Client: Which surface of the target does this nanobody cover? The target is a bacterial glutaredoxin domain-containing protein, possibly just one domain of it.

Target sequence: MLAGINEIYAAKSKKTVYIDLRKEKLDSETMKKFILGPTGNLRAPTIRIGKKLMVGFNEESYKKVFRL

Starting nanobody: DVQLVESGGGLVQPGGSLRLSCAASGRTVSTYAMGWFRQAPGKAREFVVAIRNSGNTYDAVSLEGRFTISRDNAKNTVYLQINSLRPEDTAVYYCASSKYRYYIITDDADGVDYWGQGTLVTVSS

Modelled complex:
Amino acid sequence: MLAGINEIYAAKSKKTVYIDLRKEKLDSETMKKFILGPTGNLRAPTIRIGKKLMVGFNEESYKKVFRL
Amino acid sequence: DVQLVESGGGLVQPGGSLRLSCAASGRTVSTYAMGWFRQAPGKAREFVVAIRNSGNTYDAVSLEGRFTISRDNAKNTVYLQINSLRPEDTAVYYCASSKYRYYIITDDADGVDYWGQGTLVTVSS
Repeated sequence: MLAGINEIYAAKSKKTVYIDLRKEKLDSETMKKFILGPTGNLRAPTIRIGKKLMVGFNEESYKKVFRL
Repeated sequence: DVQLVESGGGLVQPGGSLRLSCAASGRTVSTYAMGWFRQAPGKAREFVVAIRNSGNTYDAVSLEGRFTISRDNAKNTVYLQINSLRPEDTAVYYCASSKYRYYIITDDADGVDYWGQGTLVTVSS
């Protein structure tokens, strides 16, 4: 599921999280809260660009994160 | 309980430099997002600069790179270096932090859960 991914951005309820998988392991609480849906799959929509994963993509939240 | 205490504000002349400090208690500055915002008289609070828990920094483009955030993990303190000060930089400067280590602080302050009391910077005209 996360093979080959170095960085995760996840947007949920106007909050955005960033996790650098090169520096730390993703804990189960964060995975369940921000990354996985009720069925255990990645929350939709999910976008992959190279080694970056963007979970729960919505244009408004991600524009704020990347315009900085 | 988390406290953020800013210091180092004061009166400075245009073209000068100033370093503000934000002493944190109740959390480790190296593991949470930290940031600086400011509020000029009669204006909305605006984003200045932030540092992610990873150490990556980002600033408001309109400030032309004159503002730099850094942290001293041993002193559990975050700094704001302000260079080439202008009268329009006059504002109360606020330290900000998130309660969740992975949150990103955005320019409209999404991700901020804790604010300091502010320190006033006055740039004489």

Consultant: It covers a strand and the helices and loops around it. Numbering each chain sequentially, the binder's CDR3 residues Y102 and I104 form backbone hydrogen bonds with target Y18 and T16. Binder R101 pairs with target E24, and binder D108 and D110 with target K64, while CDR2 reaches target Y9, Y18, K23 and L68. All structures and binding outcomes here are computed, not measured in a lab. Each candidate is compared with the parent, the best design so far.

Client: Would I104→T with G111→I in the binder's CDR3 be considered affinity-maturing?

Consultant: No, the pair erodes predicted affinity, so the parent stays. I104 rests against target Y9, T16, V17, Y18 and V65, while G111 only grazes target K15. The candidate has no dependable pose. Threonine may offer too little hydrophobic surface, or isoleucine may crowd position 111, but the effects cannot be separated.

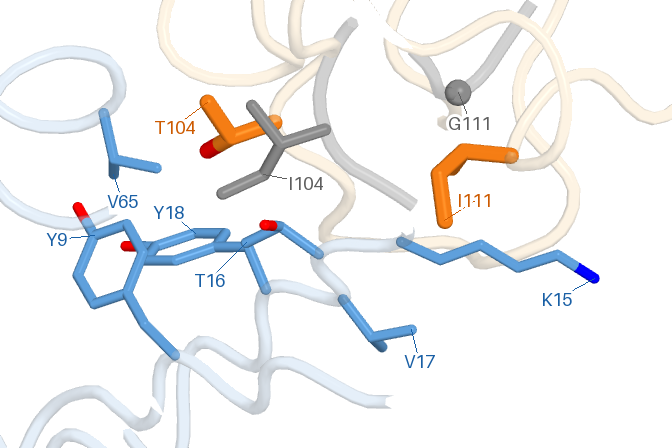
I104→T and G111→I near target Y9, K15, T16 and Y18, with old side chains gray, new ones orange and target residues blue. Only one of the repeated predictions is pictured each time, with dashes for its possible hydrogen bonds; the description keeps to bonds found in a majority of the models.

Client: Is the candidate with D107→L and G111→Q, both in CDR3, a weaker or stronger partner?

Consultant: Weaker, the prediction suggests, and it is set aside. D107 forms a salt bridge with target R67 and touches L68. Leucine cannot keep that charge pairing, and glutamine adds bulk near target K15. Either could be responsible, and the candidate's placement is too uncertain to tell.

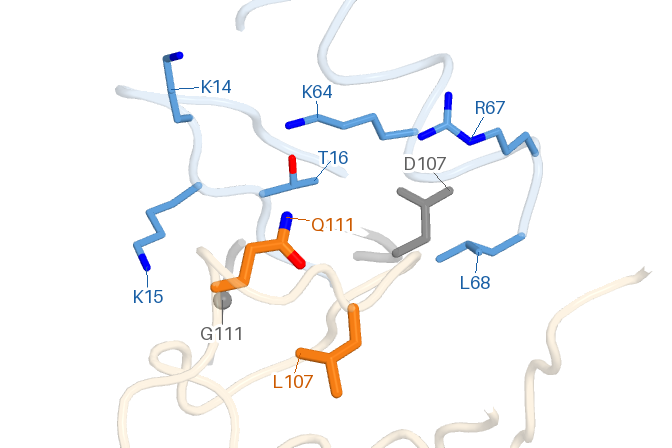
D107→L and G111→Q laid onto the parent's pose, near target K15, R67 and L68.

Client: Does R52→K in CDR2 make this a weaker binder?

Consultant: No, a stronger one by prediction, and it becomes the parent. Lysine keeps arginine's positive charge, its hydrogen bond to target Y9 and its contact with Y18. Elsewhere, binder D110 gains contact with target K14, while binder I104 loses V17 and V65. The loop seems to settle differently, though these contacts do not clearly explain the gain.

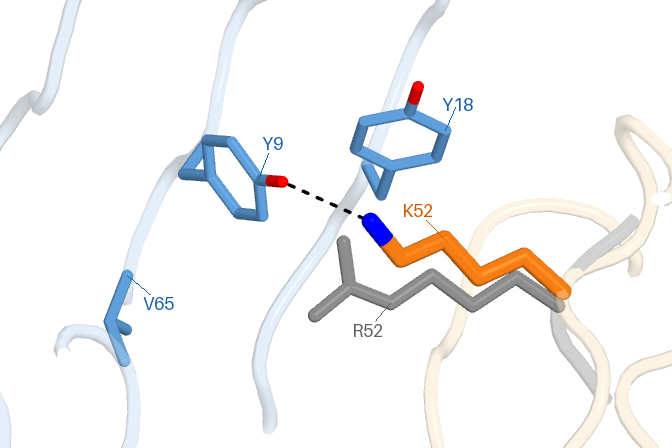
R52→K with target Y9, Y18 and V65.

Client: Would I105→A in CDR3 help or hurt the interaction?

Consultant: It is predicted to hurt badly, so I105 stays. This isoleucine has no consistent contact with the target, yet with alanine the binder cannot be placed reliably. Perhaps its hydrophobic bulk supports the loop from within the nanobody.

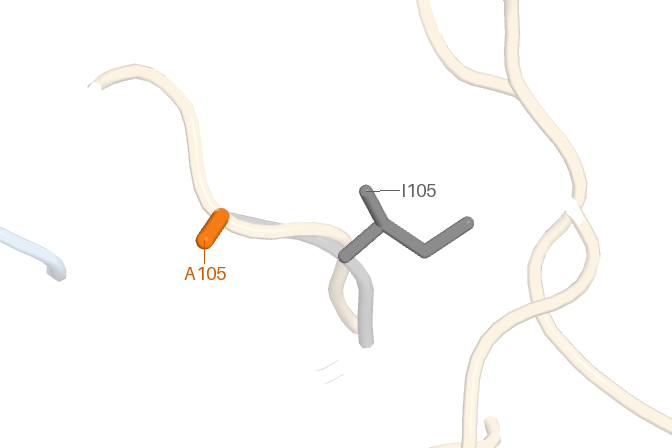
I105→A laid onto the parent's pose, with no target residue close enough to draw.

Client: Would G111→K alone count as an affinity-maturing change?

Consultant: No, modelled affinity falls, and glycine stays. Where glycine just brushes target K15, lysine would put like charges close together, although no trustworthy pose shows this. Since the candidates carrying isoleucine or glutamine here also lose, the loop may simply need glycine's small size or backbone freedom.

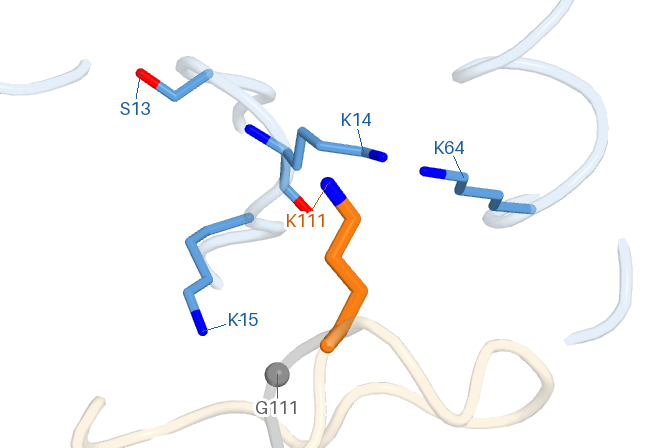
G111→K laid onto the parent's pose, near target K14, K15 and K64.

Client: Is the I105→Q candidate a weaker or stronger partner?

Consultant: Much weaker, as computed, and it is dropped. There is no steady target contact to lose, and no credible pose emerges. Glutamine offers more bulk than alanine but is polar, so both results fit a need for a sizeable hydrophobic residue inside the binder.

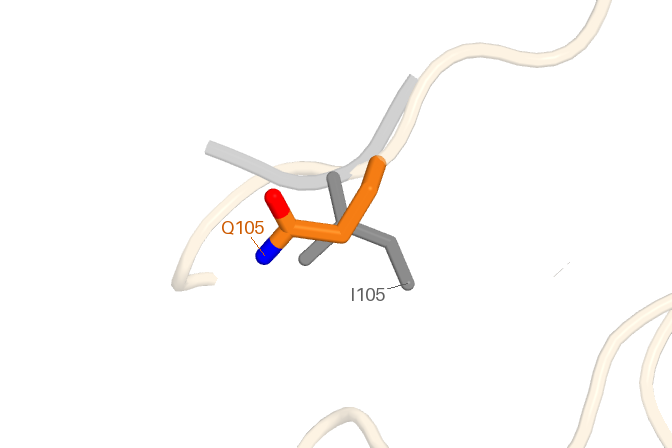
I105→Q, with no target residue near enough to show.

Client: Does N53→E in CDR2 weaken the binder?

Consultant: Yes, predicted binding is far weaker, so the parent stands. N53 only skims target Y18, and the glutamate candidate finds no reliable position. A longer, charged side chain might disturb CDR2, but so faint a contact does not explain the loss.

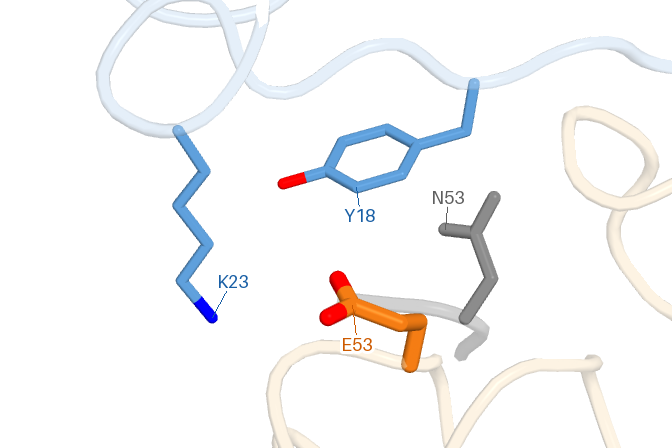
N53→E near target Y18 and K23.

Client: Would I104→E help or hurt?

Consultant: Hurt, and heavily, in the prediction, so isoleucine stays. In this parent it lies against target Y9, T16, Y18 and L68, its backbone bonded to T16. Glutamate leaves the pose unresolved. A charge probably suits this largely nonpolar patch poorly, consistent with the earlier loss involving polar threonine.

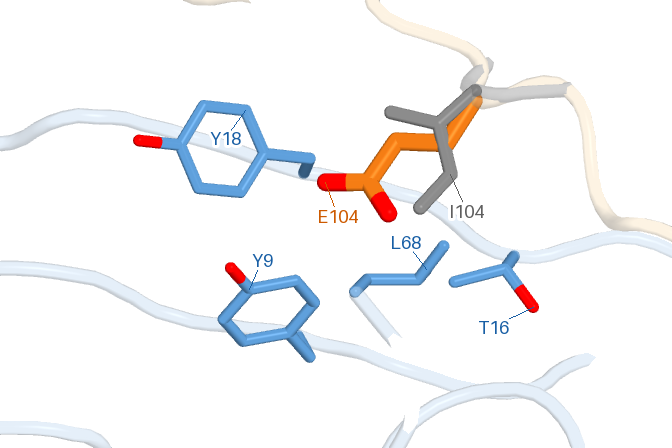
I104→E laid onto the parent's pose, among target Y9, T16, Y18 and L68.

Client: Would Y102→W in CDR3 mature affinity?

Consultant: No, it sharply erodes predicted affinity and is discarded. Y102 touches target I19 on the strand and T30 on a helix, while its backbone bonds to Y18. Tryptophan yields no convincing pose. Its double ring may be too large to fit there while preserving the backbone pairing.

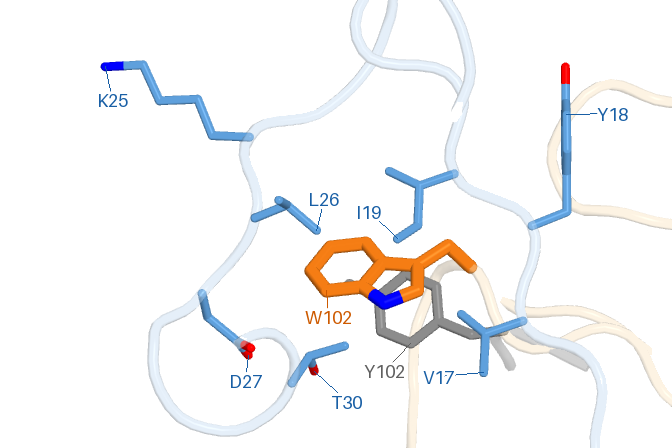
Y102→W near target V17, Y18, I19 and T30.

Client: Is the candidate with Y102→F and its neighbor Y103→E a weaker or stronger partner?

Consultant: Stronger, it appears from the prediction, and both changes enter the parent. F102 keeps the Y18 backbone bond and the I19 and T30 contacts, and adds target V17 and E24. Y103 lies against target K15, V17 and F34, whereas E103 keeps only K15 but forms a salt bridge with it. Binder Y100 gains contact with target K15 and K33. Meanwhile binder K52 lets go of target Y9 and Y18, and binder S54 loses its backbone bond to target K23. A better-seated ring and a new charge pair plausibly outweigh those losses, but neither change can be credited alone.

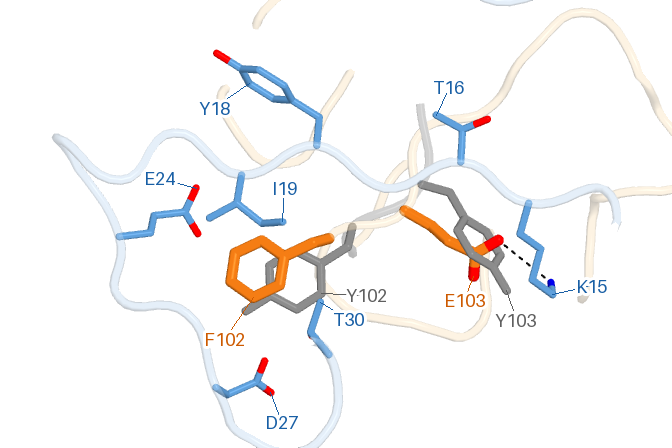
Y102→F and Y103→E with target K15, Y18, I19, E24 and T30.

Client: Does Y100→V in CDR3 make it a weaker binder?

Consultant: Yes, far weaker in the model, so tyrosine stays. Y100 spans target K15 and the helix residues K33 and F34. An aromatic ring suits both phenylalanine and the long carbon stems of lysines. Valine probably cannot reach across them, and its pose is uncertain.

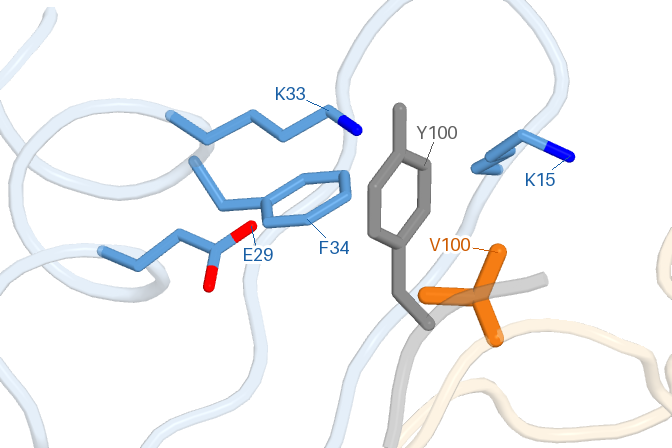
Y100→V near target K15, E29, K33 and F34.

Client: Would F102→V help or hurt?

Consultant: It is expected to hurt greatly, and F102 remains. The ring contacts target V17, I19, E24 and T30, while valine gives no dependable arrangement. With tryptophan also losing, the site seems sized for a single aromatic ring, and being hydrophobic is not enough.

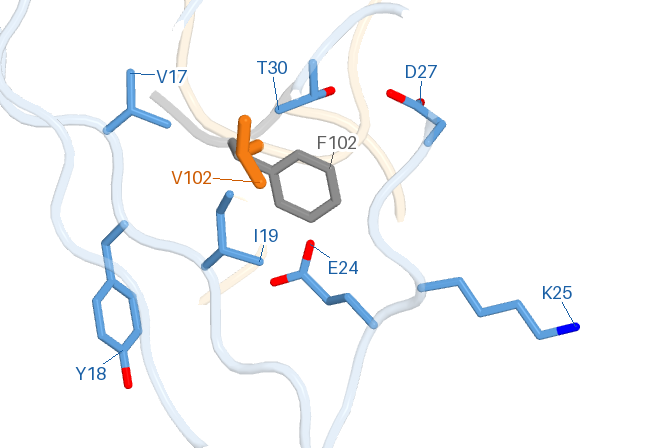
F102→V near target V17, I19, E24 and T30.

Client: Would K52→R, restoring the starting residue, be affinity-maturing?

Consultant: Yes, it matures predicted affinity, and this is the new parent. K52 now has no lasting target contact, whereas arginine lightly touches target Y18 and L68. Its longer reach may help, though such light contacts explain little. The preference at 52 reverses after the changes at 102 and 103, so a residue's value can depend on the rest of the design.

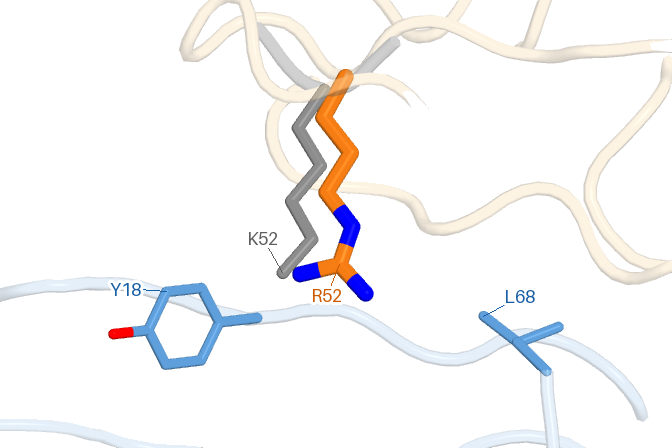
K52→R with target Y18 and L68.

Client: Is the I104→L candidate a weaker or stronger partner?

Consultant: Far weaker, by prediction, so it is rejected. I104 nestles against target Y9, T16 and Y18 and bonds to the T16 backbone, but leucine holds no steady contact at all. The two are equally large and similarly hydrophobic, so shape probably matters. Isoleucine branches next to the backbone, which favors strand geometry. Threonine does too, but lacks the nonpolar bulk.

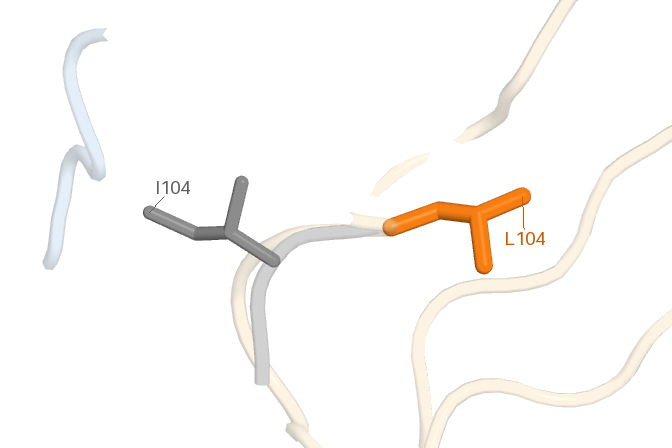
I104→L with the parent laid onto the new pose, and no target residue close enough to draw.

Client: Does D113→A in CDR3 weaken the binder?

Consultant: Yes, modelled binding is weaker, and aspartate stays. D113 forms a salt bridge with target K15, while alanine makes no stable contact. That lysine appears to benefit from this acidic partner even with binder E103 present.

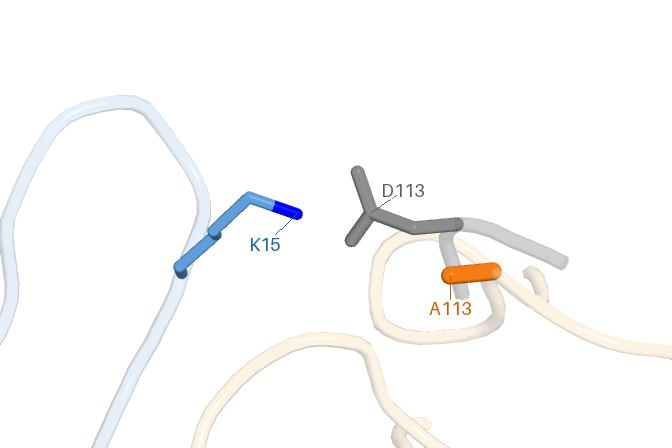
D113→A with target K15.

Client: Would R52→G help or hurt?

Consultant: Hurt severely, according to the prediction, so arginine is kept. It only grazes target Y18 and L68, yet with glycine the binder has no reliable placement. The contacts seem too small to account for that. A long side chain, arginine or lysine, may also steady the binder's loops.

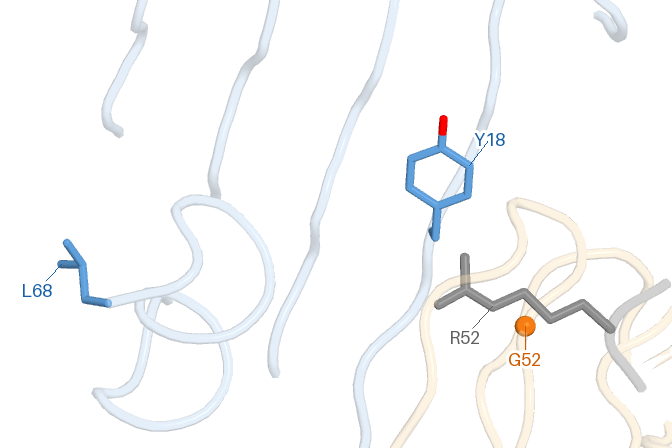
R52→G near target Y18 and L68.

Client: Would Y100→S be an affinity-maturing change?

Consultant: No, computed affinity drops steeply, and the parent holds. Y100 now touches target E29 as well as K15, K33 and F34. Serine retains a hydroxyl but gives no credible pose. Together with valine, this suggests that the ring's broad surface is what counts.

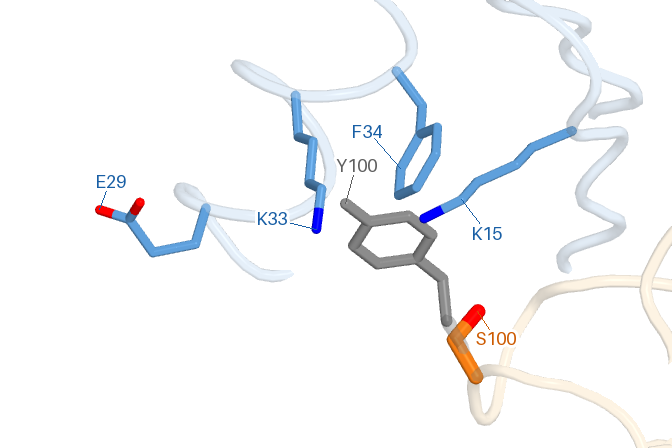
Y100→S near target K15, E29, K33 and F34.

Client: Is the candidate with R101→Y in CDR3 a weaker or stronger partner?

Consultant: Much weaker, the model suggests, so R101 stays. Arginine forms a salt bridge with E24 in a target loop. Tyrosine cannot supply the positive charge, which likely explains the loss, although the candidate's own pose is unresolved.

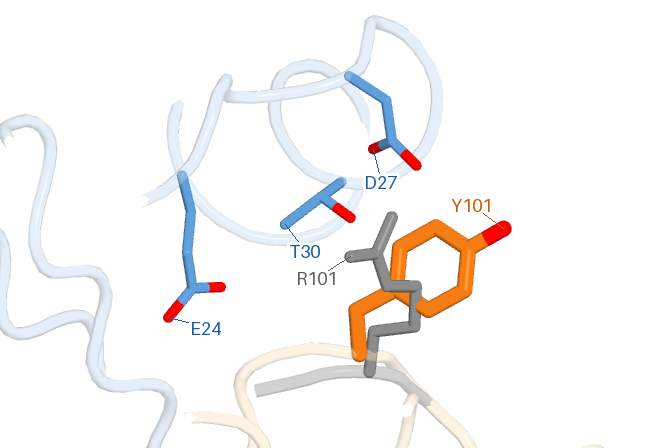
R101→Y near target E24, D27 and T30.

Client: Which design comes out best overall?

Consultant: The one carrying Y102→F and Y103→E, with position 52 back at arginine. It is predicted to bind far better than the start, with moderate confidence in the modelled interface.

Final nanobody: DVQLVESGGGLVQPGGSLRLSCAASGRTVSTYAMGWFRQAPGKAREFVVAIRNSGNTYDAVSLEGRFTISRDNAKNTVYLQINSLRPEDTAVYYCASSKYRFEIITDDADGVDYWGQGTLVTVSS

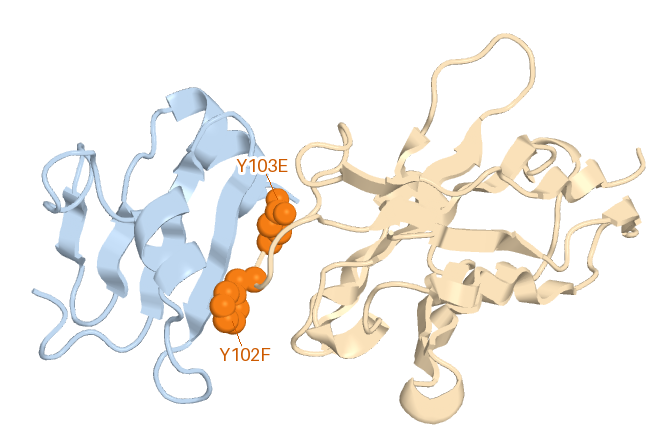
The whole final complex, with the target pale blue, the binder pale orange and side chains that differ from the start as orange spheres.

Client: What does this target want from a binder?

Consultant: The predictions favor a CDR3 that pairs with the target strand through backbone bonds from 102 to Y18 and from 104 to T16. They favor a single aromatic ring at 102 against target V17, I19 and T30, isoleucine at 104 against Y9 and Y18, and tyrosine at 100 across K15, K33 and F34.

Around that core they favor complementary charges: binder R101 for target E24, and binder E103 and D113 for target K15. Binder D108 and D110 also pair with target K64, though no candidate tests them.

They disfavor shrinking the rings at 100 or 102, tryptophan at 102, polar or differently branched residues at 104, and removing the charge at 101 or 113. They also favor keeping binder R52, N53, I105 and G111, so a residue with little target contact should not be assumed free to change.